The target was L-fucose mutarotase from Chloroflexota: MRTYGLVINLNDDPKVISEYKKFHKSVWPKVKSDIIDSGITQMKIFIFEATLFMYLEASEDFDFSLLANASKETKEWNKLMSILQVPVSSVKPGEWWHQLEKVYDLKW

The starting design was an 85-residue minibinder: MSEREFRRRVQEIFDKYDKKKNGRLTFDDFNNMLEETLGSVDEVFTREHFEKFFDGKGMPFHIFYLFAKKDKTGKAVFDRYYEKQ

Predicted starting complex, target first:
């Protein structure tokens, strides 16, 4: 099992933040199945102010490049989400969600 | 360009295509905008998904503003609309 932490911002507008939360209360079934089919076994998104933190658990053969094979539904979903989101200032070129360095694991 | 002036210009586009004048772009309003400004382009959203996103009420201005500001297609709409004005 692999674990990941990722960070991105939302546009700092209360209406955008409220709508982002609303969209995620009923994520489309095909978007959820595409996530599962890529090898992600847990996904939790947390928010503080306008900053989102994503925690993932994934299978050992998971790679983020597998998400590029997403269905049309997932691509449209992700397009709207990306319109609401703002990468953190330290992201690398071509990066959207920034992968965080794991600095502690209880199993170490 | 100042953010205030950019917002005012995006509002002008929004108001032109908001045929019901209710602060929402229907799916048809949104796609008419794409066709008139960009010509033949791929759909940004299918009707089904657009309706699901906006609960059948249409796209509100605060989403359209970010579309125009950040999305490749939205930026192109803005640029082409004002290129010919």
């Amino acid at each position: 099992m692999r674990t990941y932490g990722l960070v991105i911002n939302l546009n700092d507008d209360p209406k955008v933040i409220s709508e982002y939360k609303k969209f995620h209360k009923s994520v489309w079934p095909k978007v959820k199945s595409d996530i599962i089919d890529s090898g992600i076994t847990q996904m939790k998104i947390f928010i503080f102010e306008a900053t989102l933190f994503m925690y993932l658990e994934a299978s050992e053969d998971f790679d983020f490049s597998l998400l590029a094979n997403a269905s049309k539904e997932t691509k449209e979903w992700n397009k709207l989400m990306s319109i609401l989101q703002v990468p953190v200032s330290s992201v690398k070129p071509g990066e959207w969600w920034h992968q965080l360095e794991k600095v502690y694991d209880l199993k170490w | 360009m100042s953010e205030r002036e950019f917002r005012r210009r995006v509002q002008e586009i929004f108001d032109k295509y908001d045929k019901k004048k209710n602060g929402r772009l229907t799916f048809d309003d949104f796609n008419n905008m794409l066709e008139e400004t960009l010509g033949s382009v791929d759909e940004v959203f299918t009707r089904e998904h657009f309706e699901k996103f906006f609960d059948g009420k249409g796209m509100p201005f605060h989403i359209f503003y970010l579309f125009a500001k950040k999305d490749k297609t939205g930026k192109a709409v803005f640029d082409r609309y004002y290129e010919k004005q």

The site was mostly helical. The target's Phe23, Trp28, Trp77, Leu80, Ile83 and Leu84 formed a hydrophobic surface bordered by charged residues, including Glu19, Lys22, Glu73, Glu76 and Lys79. The binder met it with helices 3 and 4 and the adjoining loops. All structures and binding effects here were computed rather than measured, and may be mistaken.

## Alanine at 53

The first mutant had alanine in place of Phe53, a helix 3 residue nestled among the target's Phe23, Trp28, Glu76, Trp77 and Leu80. It was predicted to stick to the target less well than the running best, then the starting design. Alanine only grazed Phe23, Trp28 and Leu80, and a new hydrogen bond from binder His49 to target Glu73 apparently could not make up for the missing ring.

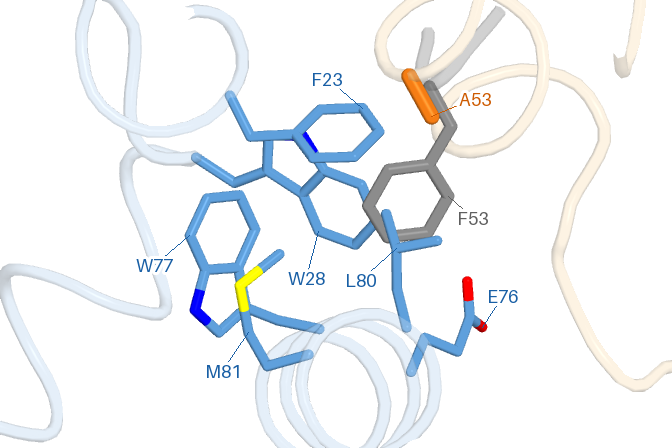
Alanine (orange) in place of Phe53 (gray), with the target's Phe23, Trp28, Trp77, Leu80 and their neighbors in blue. These views use one predicted model apiece and draw its polar contacts as dashes; the text goes by what most predictions agree on, which may be fewer bonds.

## Methionine at 45

Methionine went in place of Phe45, a loop residue lying against the target's Glu76, Lys79 and Leu80. With this substitution, the modelled binder appeared to bind less tightly. Methionine kept only Leu80. Binder Phe53 gained target Met81, but binder Val44 lost Lys79 and Thr46 lost its backbone hydrogen bond to Glu76, suggesting that the ring had helped seat the whole loop.

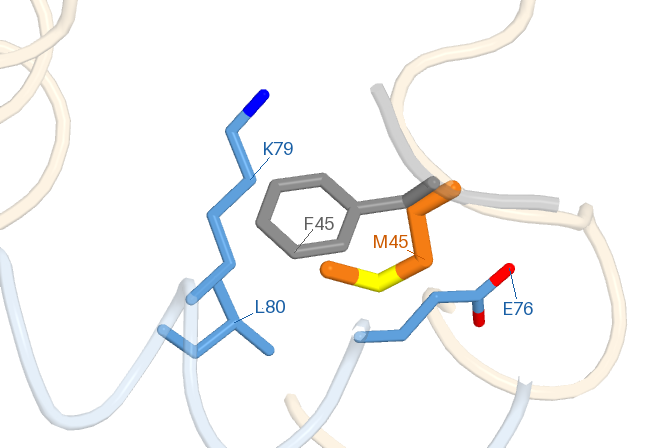
Methionine in place of Phe45, beside the target's Glu76, Lys79 and Leu80.

## Valine at 52

Next came valine in place of Lys52, which rested on the target's Trp28 from helix 3. The substitution was predicted to disfavor binding strongly. Valine hardly reached Trp28, and binder Phe45 lost target Lys79. A short, branched side chain probably could not lie along the indole as lysine had, and it offered no positive charge.

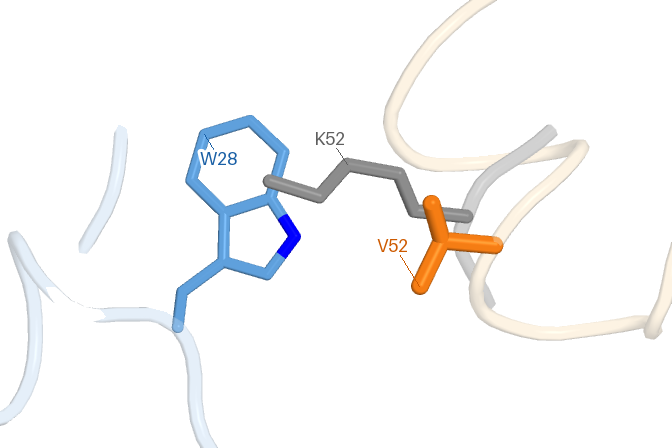
Valine in place of Lys52, beside the target's Trp28.

## Tyrosine at 52

Tyrosine in place of Lys52 changed the same contact with target Trp28. The binder bearing it was expected to stick far worse than the running best. Tyrosine stayed against Trp28 and hydrogen-bonded to the backbone and side chain of target Ser26. However, binder Phe45 lost target Glu76 and Lys79, and binder Leu66 lost target Leu84, so accommodating the ring may have cost packing elsewhere.

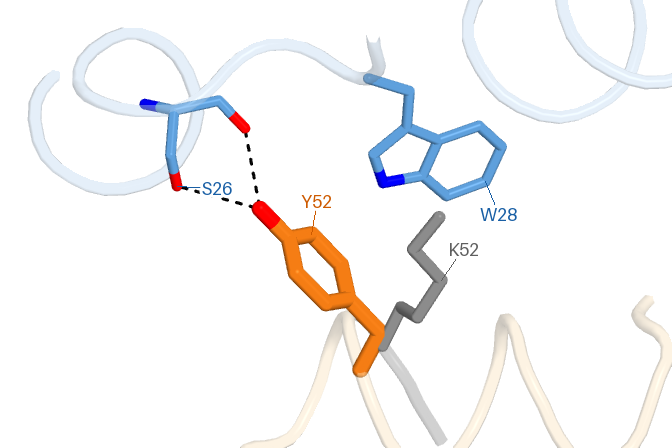
Tyrosine in place of Lys52, with the target's Ser26 and Trp28.

## Glutamate at 70

This mutant had glutamate in place of Lys70, a helix 4 residue that hydrogen-bonded to the target backbone at Ile83 and Gln85. In the prediction it appeared to bind about as tightly, and the running best stood. Glutamate only brushed target Asn11 and Ile83, and binder Val44 lost target Lys79. The lysine's hydrogen bonds may have been worth little because water could replace them.

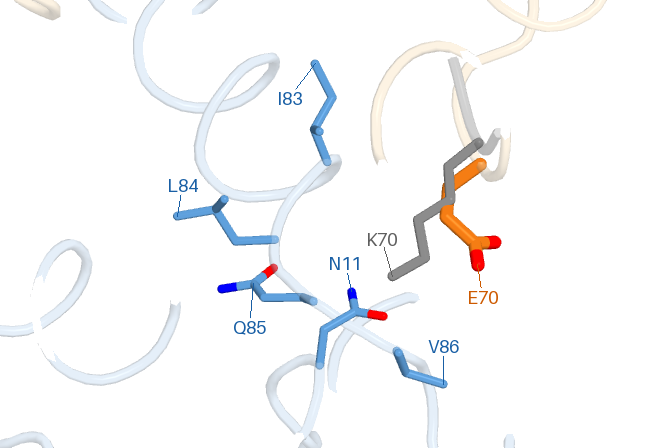
Glutamate in place of Lys70, near the target's Asn11, Ile83 and Gln85.

## Lysine at 45

Lysine in place of Phe45 put a charge where the ring had met target Glu76, Lys79 and Leu80. This was computed to disfavor binding heavily. Lysine made only glancing contact with target Lys72 and Glu76, and the binder's Val44 and Thr46 again lost their holds. The nearby acid was apparently no substitute for hydrophobic packing.

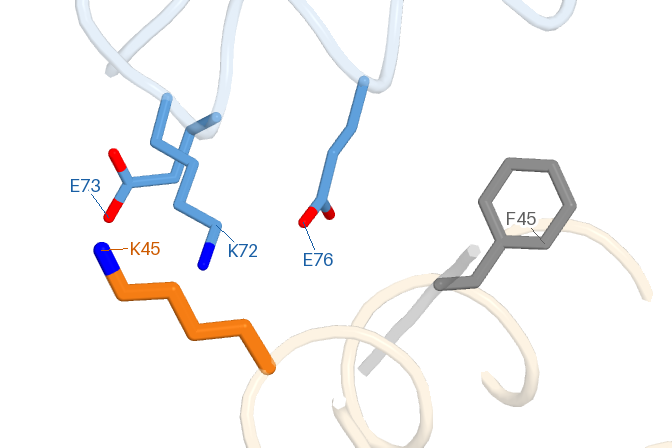
Lysine in place of Phe45, with the earlier binder superimposed on the new pose, near target Lys72, Glu73 and Glu76.

## Tyrosine at 67

Tyrosine in place of Phe67 added a hydroxyl to a helix 4 ring touching the target's Ile83. The mutant was predicted to hold the target less well than the running best. The Ile83 contact survived, but binder Leu66 lost target Leu84, perhaps because the hydroxyl disturbed the neighboring packing.

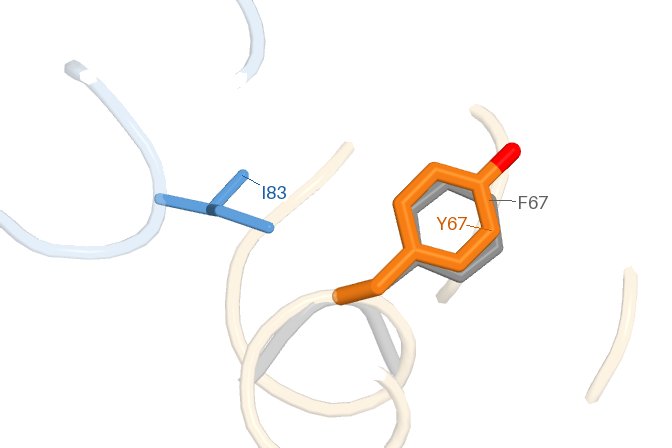
Tyrosine in place of Phe67, beside the target's Ile83.

## Isoleucine at 66

Isoleucine went in place of Leu66, which reached from helix 4 to the target's Asn11, Val16 and Leu84. With it, the modelled binder appeared to bind much less tightly. Isoleucine kept Asn11 but traded Val16 and Leu84 for target Ile83, with which the binder's Lys70 and Asp71 lost their contacts. The two isomers are equally large, so the likely cause was shape, with isoleucine branching closer to the backbone.

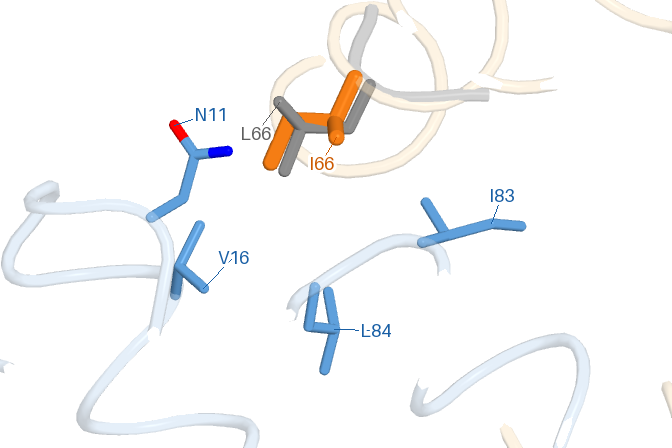
Isoleucine in place of Leu66, among the target's Asn11, Val16, Ile83 and Leu84.

## Valine at 45

Valine in place of Phe45 set a smaller hydrophobic residue opposite the ring's partners, target Glu76, Lys79 and Leu80. The substitution strongly disfavored predicted binding. Valine merely skimmed Glu76, binder Thr46 lost its backbone hydrogen bond, and binder Phe53 and Leu66 parted from target Trp77 and Leu84, respectively. Hydrophobicity seemed insufficient without the length to reach Leu80.

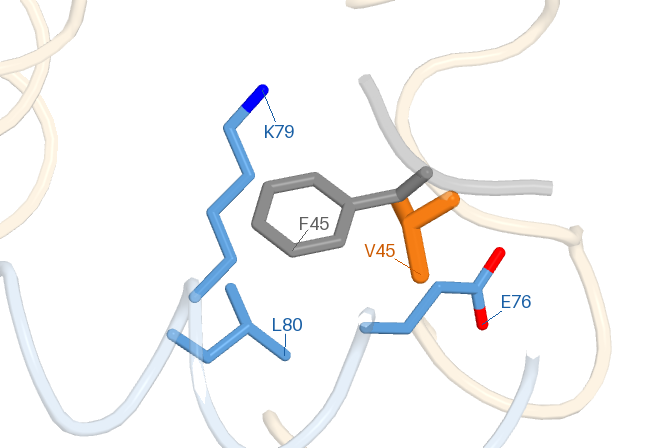
Valine in place of Phe45, with the target's Glu76, Lys79 and Leu80.

## Tyrosine at 53

Tyrosine in place of Phe53 added a hydroxyl to the ring surrounded by target Phe23, Trp28, Glu76, Trp77 and Leu80. This binder was computed to stick far worse than the running best. Only the Trp77 and Leu80 contacts remained, and binder Phe45 lost target Lys79. The pocket probably fitted phenylalanine too closely to admit an extra polar group.

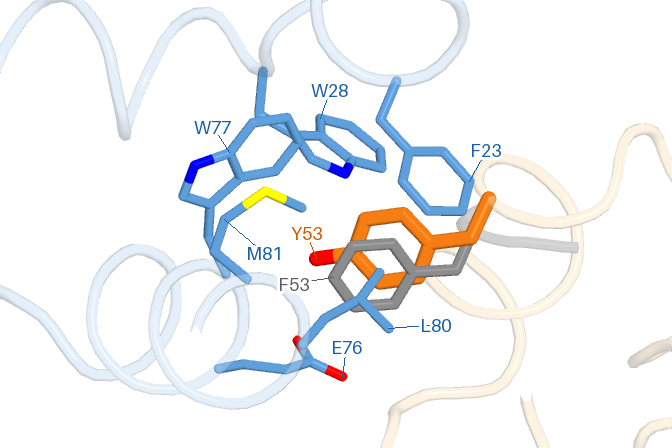
Tyrosine in place of Phe53, among target residues including Phe23, Trp28, Trp77 and Leu80.

## Serine at 46

Serine went in place of Thr46, the loop residue whose backbone hydrogen-bonded to the target's Glu76. With serine, the binder was predicted to bind more tightly, and it became the running best. The backbone bond persisted and nothing new appeared, so the contacts did not explain the gain.

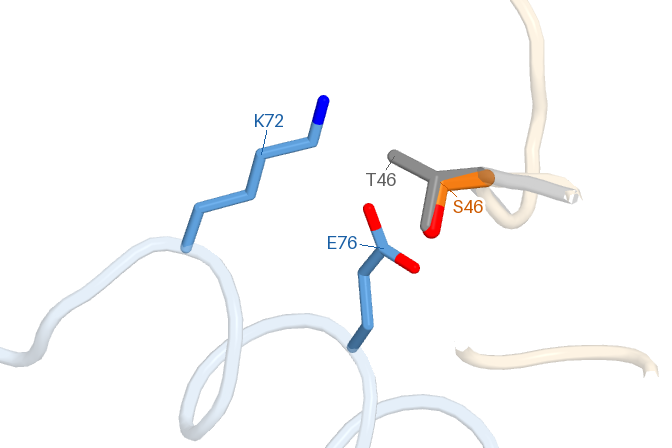
Serine in place of Thr46, near the target's Lys72 and Glu76.

## Glutamate at 63

On the Ser46 background, glutamate went in place of Ile63, a helix 4 residue that now leaned on target Phe23. The substitution was expected to disfavor binding sharply. Glutamate lay against the target's Glu19, and binder Leu66 lost target Leu84. Repulsion between the acids probably compounded the loss of a hydrophobic contact.

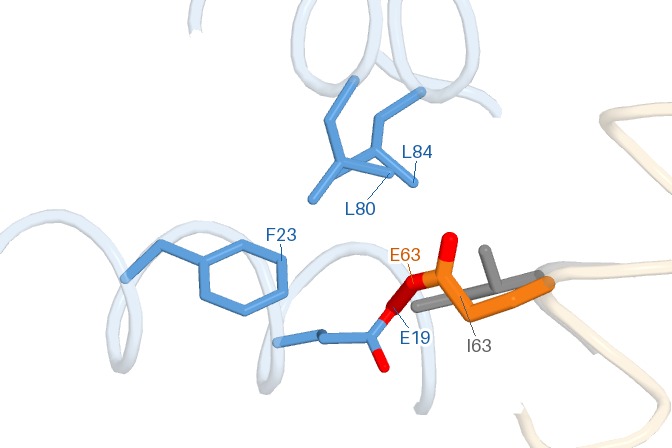
Glutamate in place of Ile63, with the target's Glu19, Phe23, Leu80 and Leu84.

## Tyrosine at 52, alongside Ser46

Tyrosine in place of Lys52, the partner of target Trp28, came up again on the new background. The mutant was predicted to stick far less well than the running best. Tyrosine touched Trp28 and hydrogen-bonded to the backbone of target Ser26. This time no contacts were lost elsewhere, which pointed to lysine's charge or flexibility as the common factor.

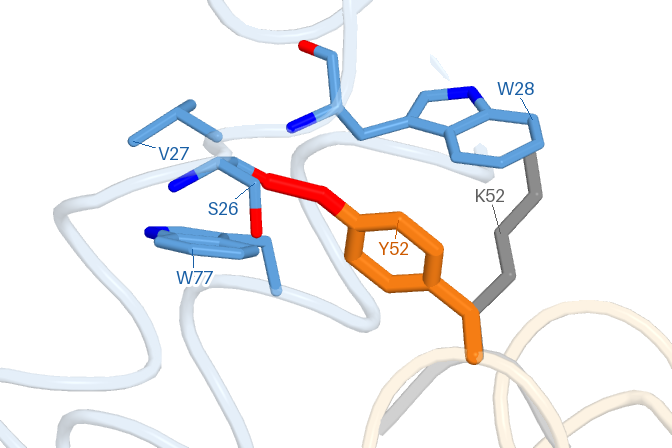
Tyrosine in place of Lys52, with the target's Ser26, Val27, Trp28 and Trp77.

## Arginine at 52

Arginine in place of Lys52 offered target Trp28 a different cation to lie against. The modelled binder appeared to bind about as tightly, and lysine was retained. Arginine preserved the Trp28 contact, consistent with a preference for a long, flexible, positive side chain, which neither valine nor tyrosine supplied.

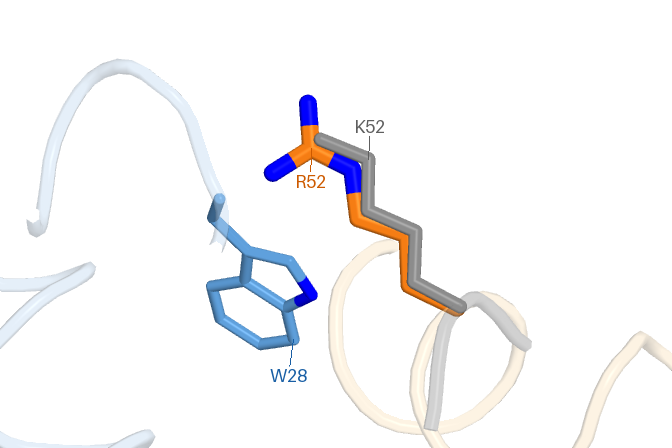
Arginine in place of Lys52, beside the target's Trp28.

## Histidine at 54

Histidine went in place of Phe54, a helix 3 residue only just in contact with target Leu80. The substitution was computed to disfavor binding greatly. The complex could not be modelled with confidence, so no new contacts could be read. Phe54 may have supported the binder's own fold, though that remained a guess.

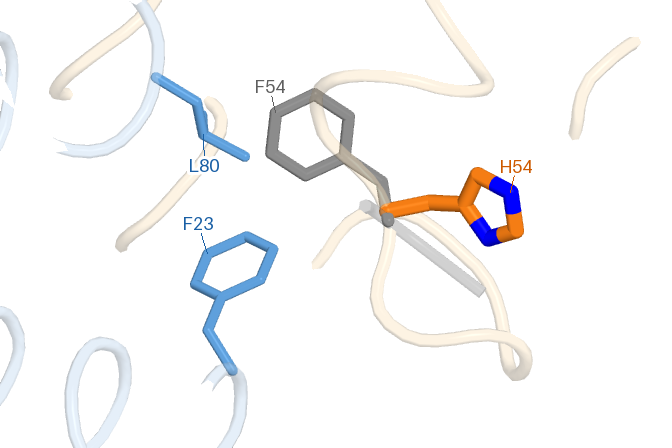
Histidine in place of Phe54, with the target's Phe23 and Leu80.

## Serine at 49

This mutant had serine in place of His49, a helix 3 residue that touched target Trp28, Glu73 and Glu76 and hydrogen-bonded to the last. It was predicted to stick better than the running best, and was kept. Serine gave up Glu73 but retained the other contacts, including the hydrogen bond. Binder Ser46 gained a second hydrogen bond to Glu76, and binder Lys52 formed a salt bridge with Glu73. The smaller residue probably gave its neighbors room to reach these acids.

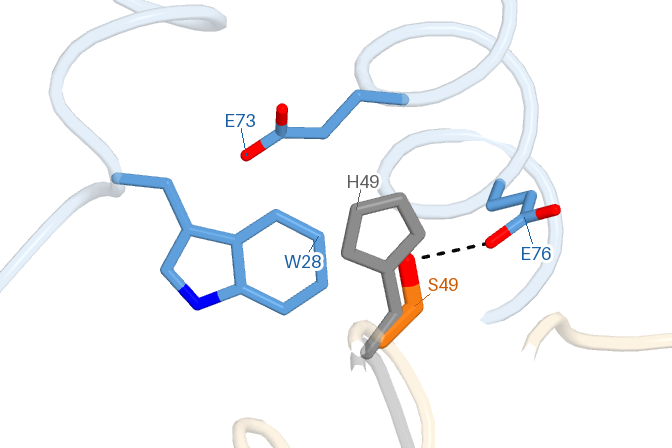
Serine in place of His49, with the target's Trp28, Glu73 and Glu76.

## The resulting design

The best design overall carried serine in place of both Thr46 and His49. Its interface was modelled with confidence, and it was predicted to bind far better than the start.

Its sequence was: MSEREFRRRVQEIFDKYDKKKNGRLTFDDFNNMLEETLGSVDEVFSRESFEKFFDGKGMPFHIFYLFAKKDKTGKAVFDRYYEKQ

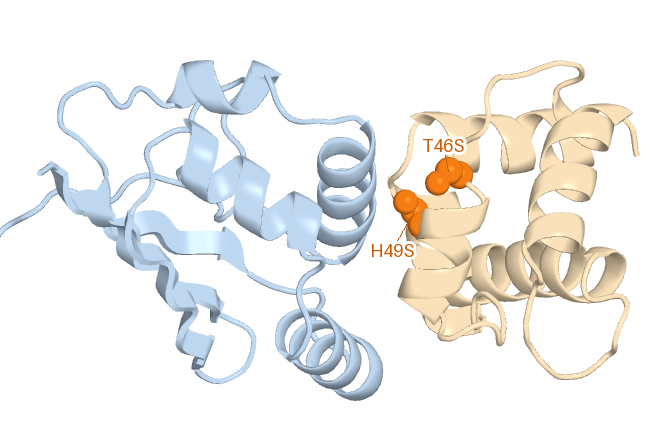
The final complex, with the target pale blue, the binder pale orange and the binder's Ser46 and Ser49 side chains as orange spheres.

The predictions favored closely fitted hydrophobic anchors on the binder: Phe53 in the target's aromatic pocket, Phe45 against target Lys79 and Leu80, and Leu66 against target Val16 and Leu84. They also favored keeping the binder's Phe54, Ile63 and Phe67 over the more polar replacements tried. Around this core, they preferred small hydroxyl residues at binder positions 46 and 49, facing target Glu76, and a long cation at 52, beside target Trp28 and Glu73. Binder position 70 tolerated a charge reversal.

The predictions argued against shrinking the anchor rings, adding hydroxyls to the binder's rings at 53 or 67, putting beta-branched residues at 45, 52 or 66, and placing an acid next to the target's Glu19.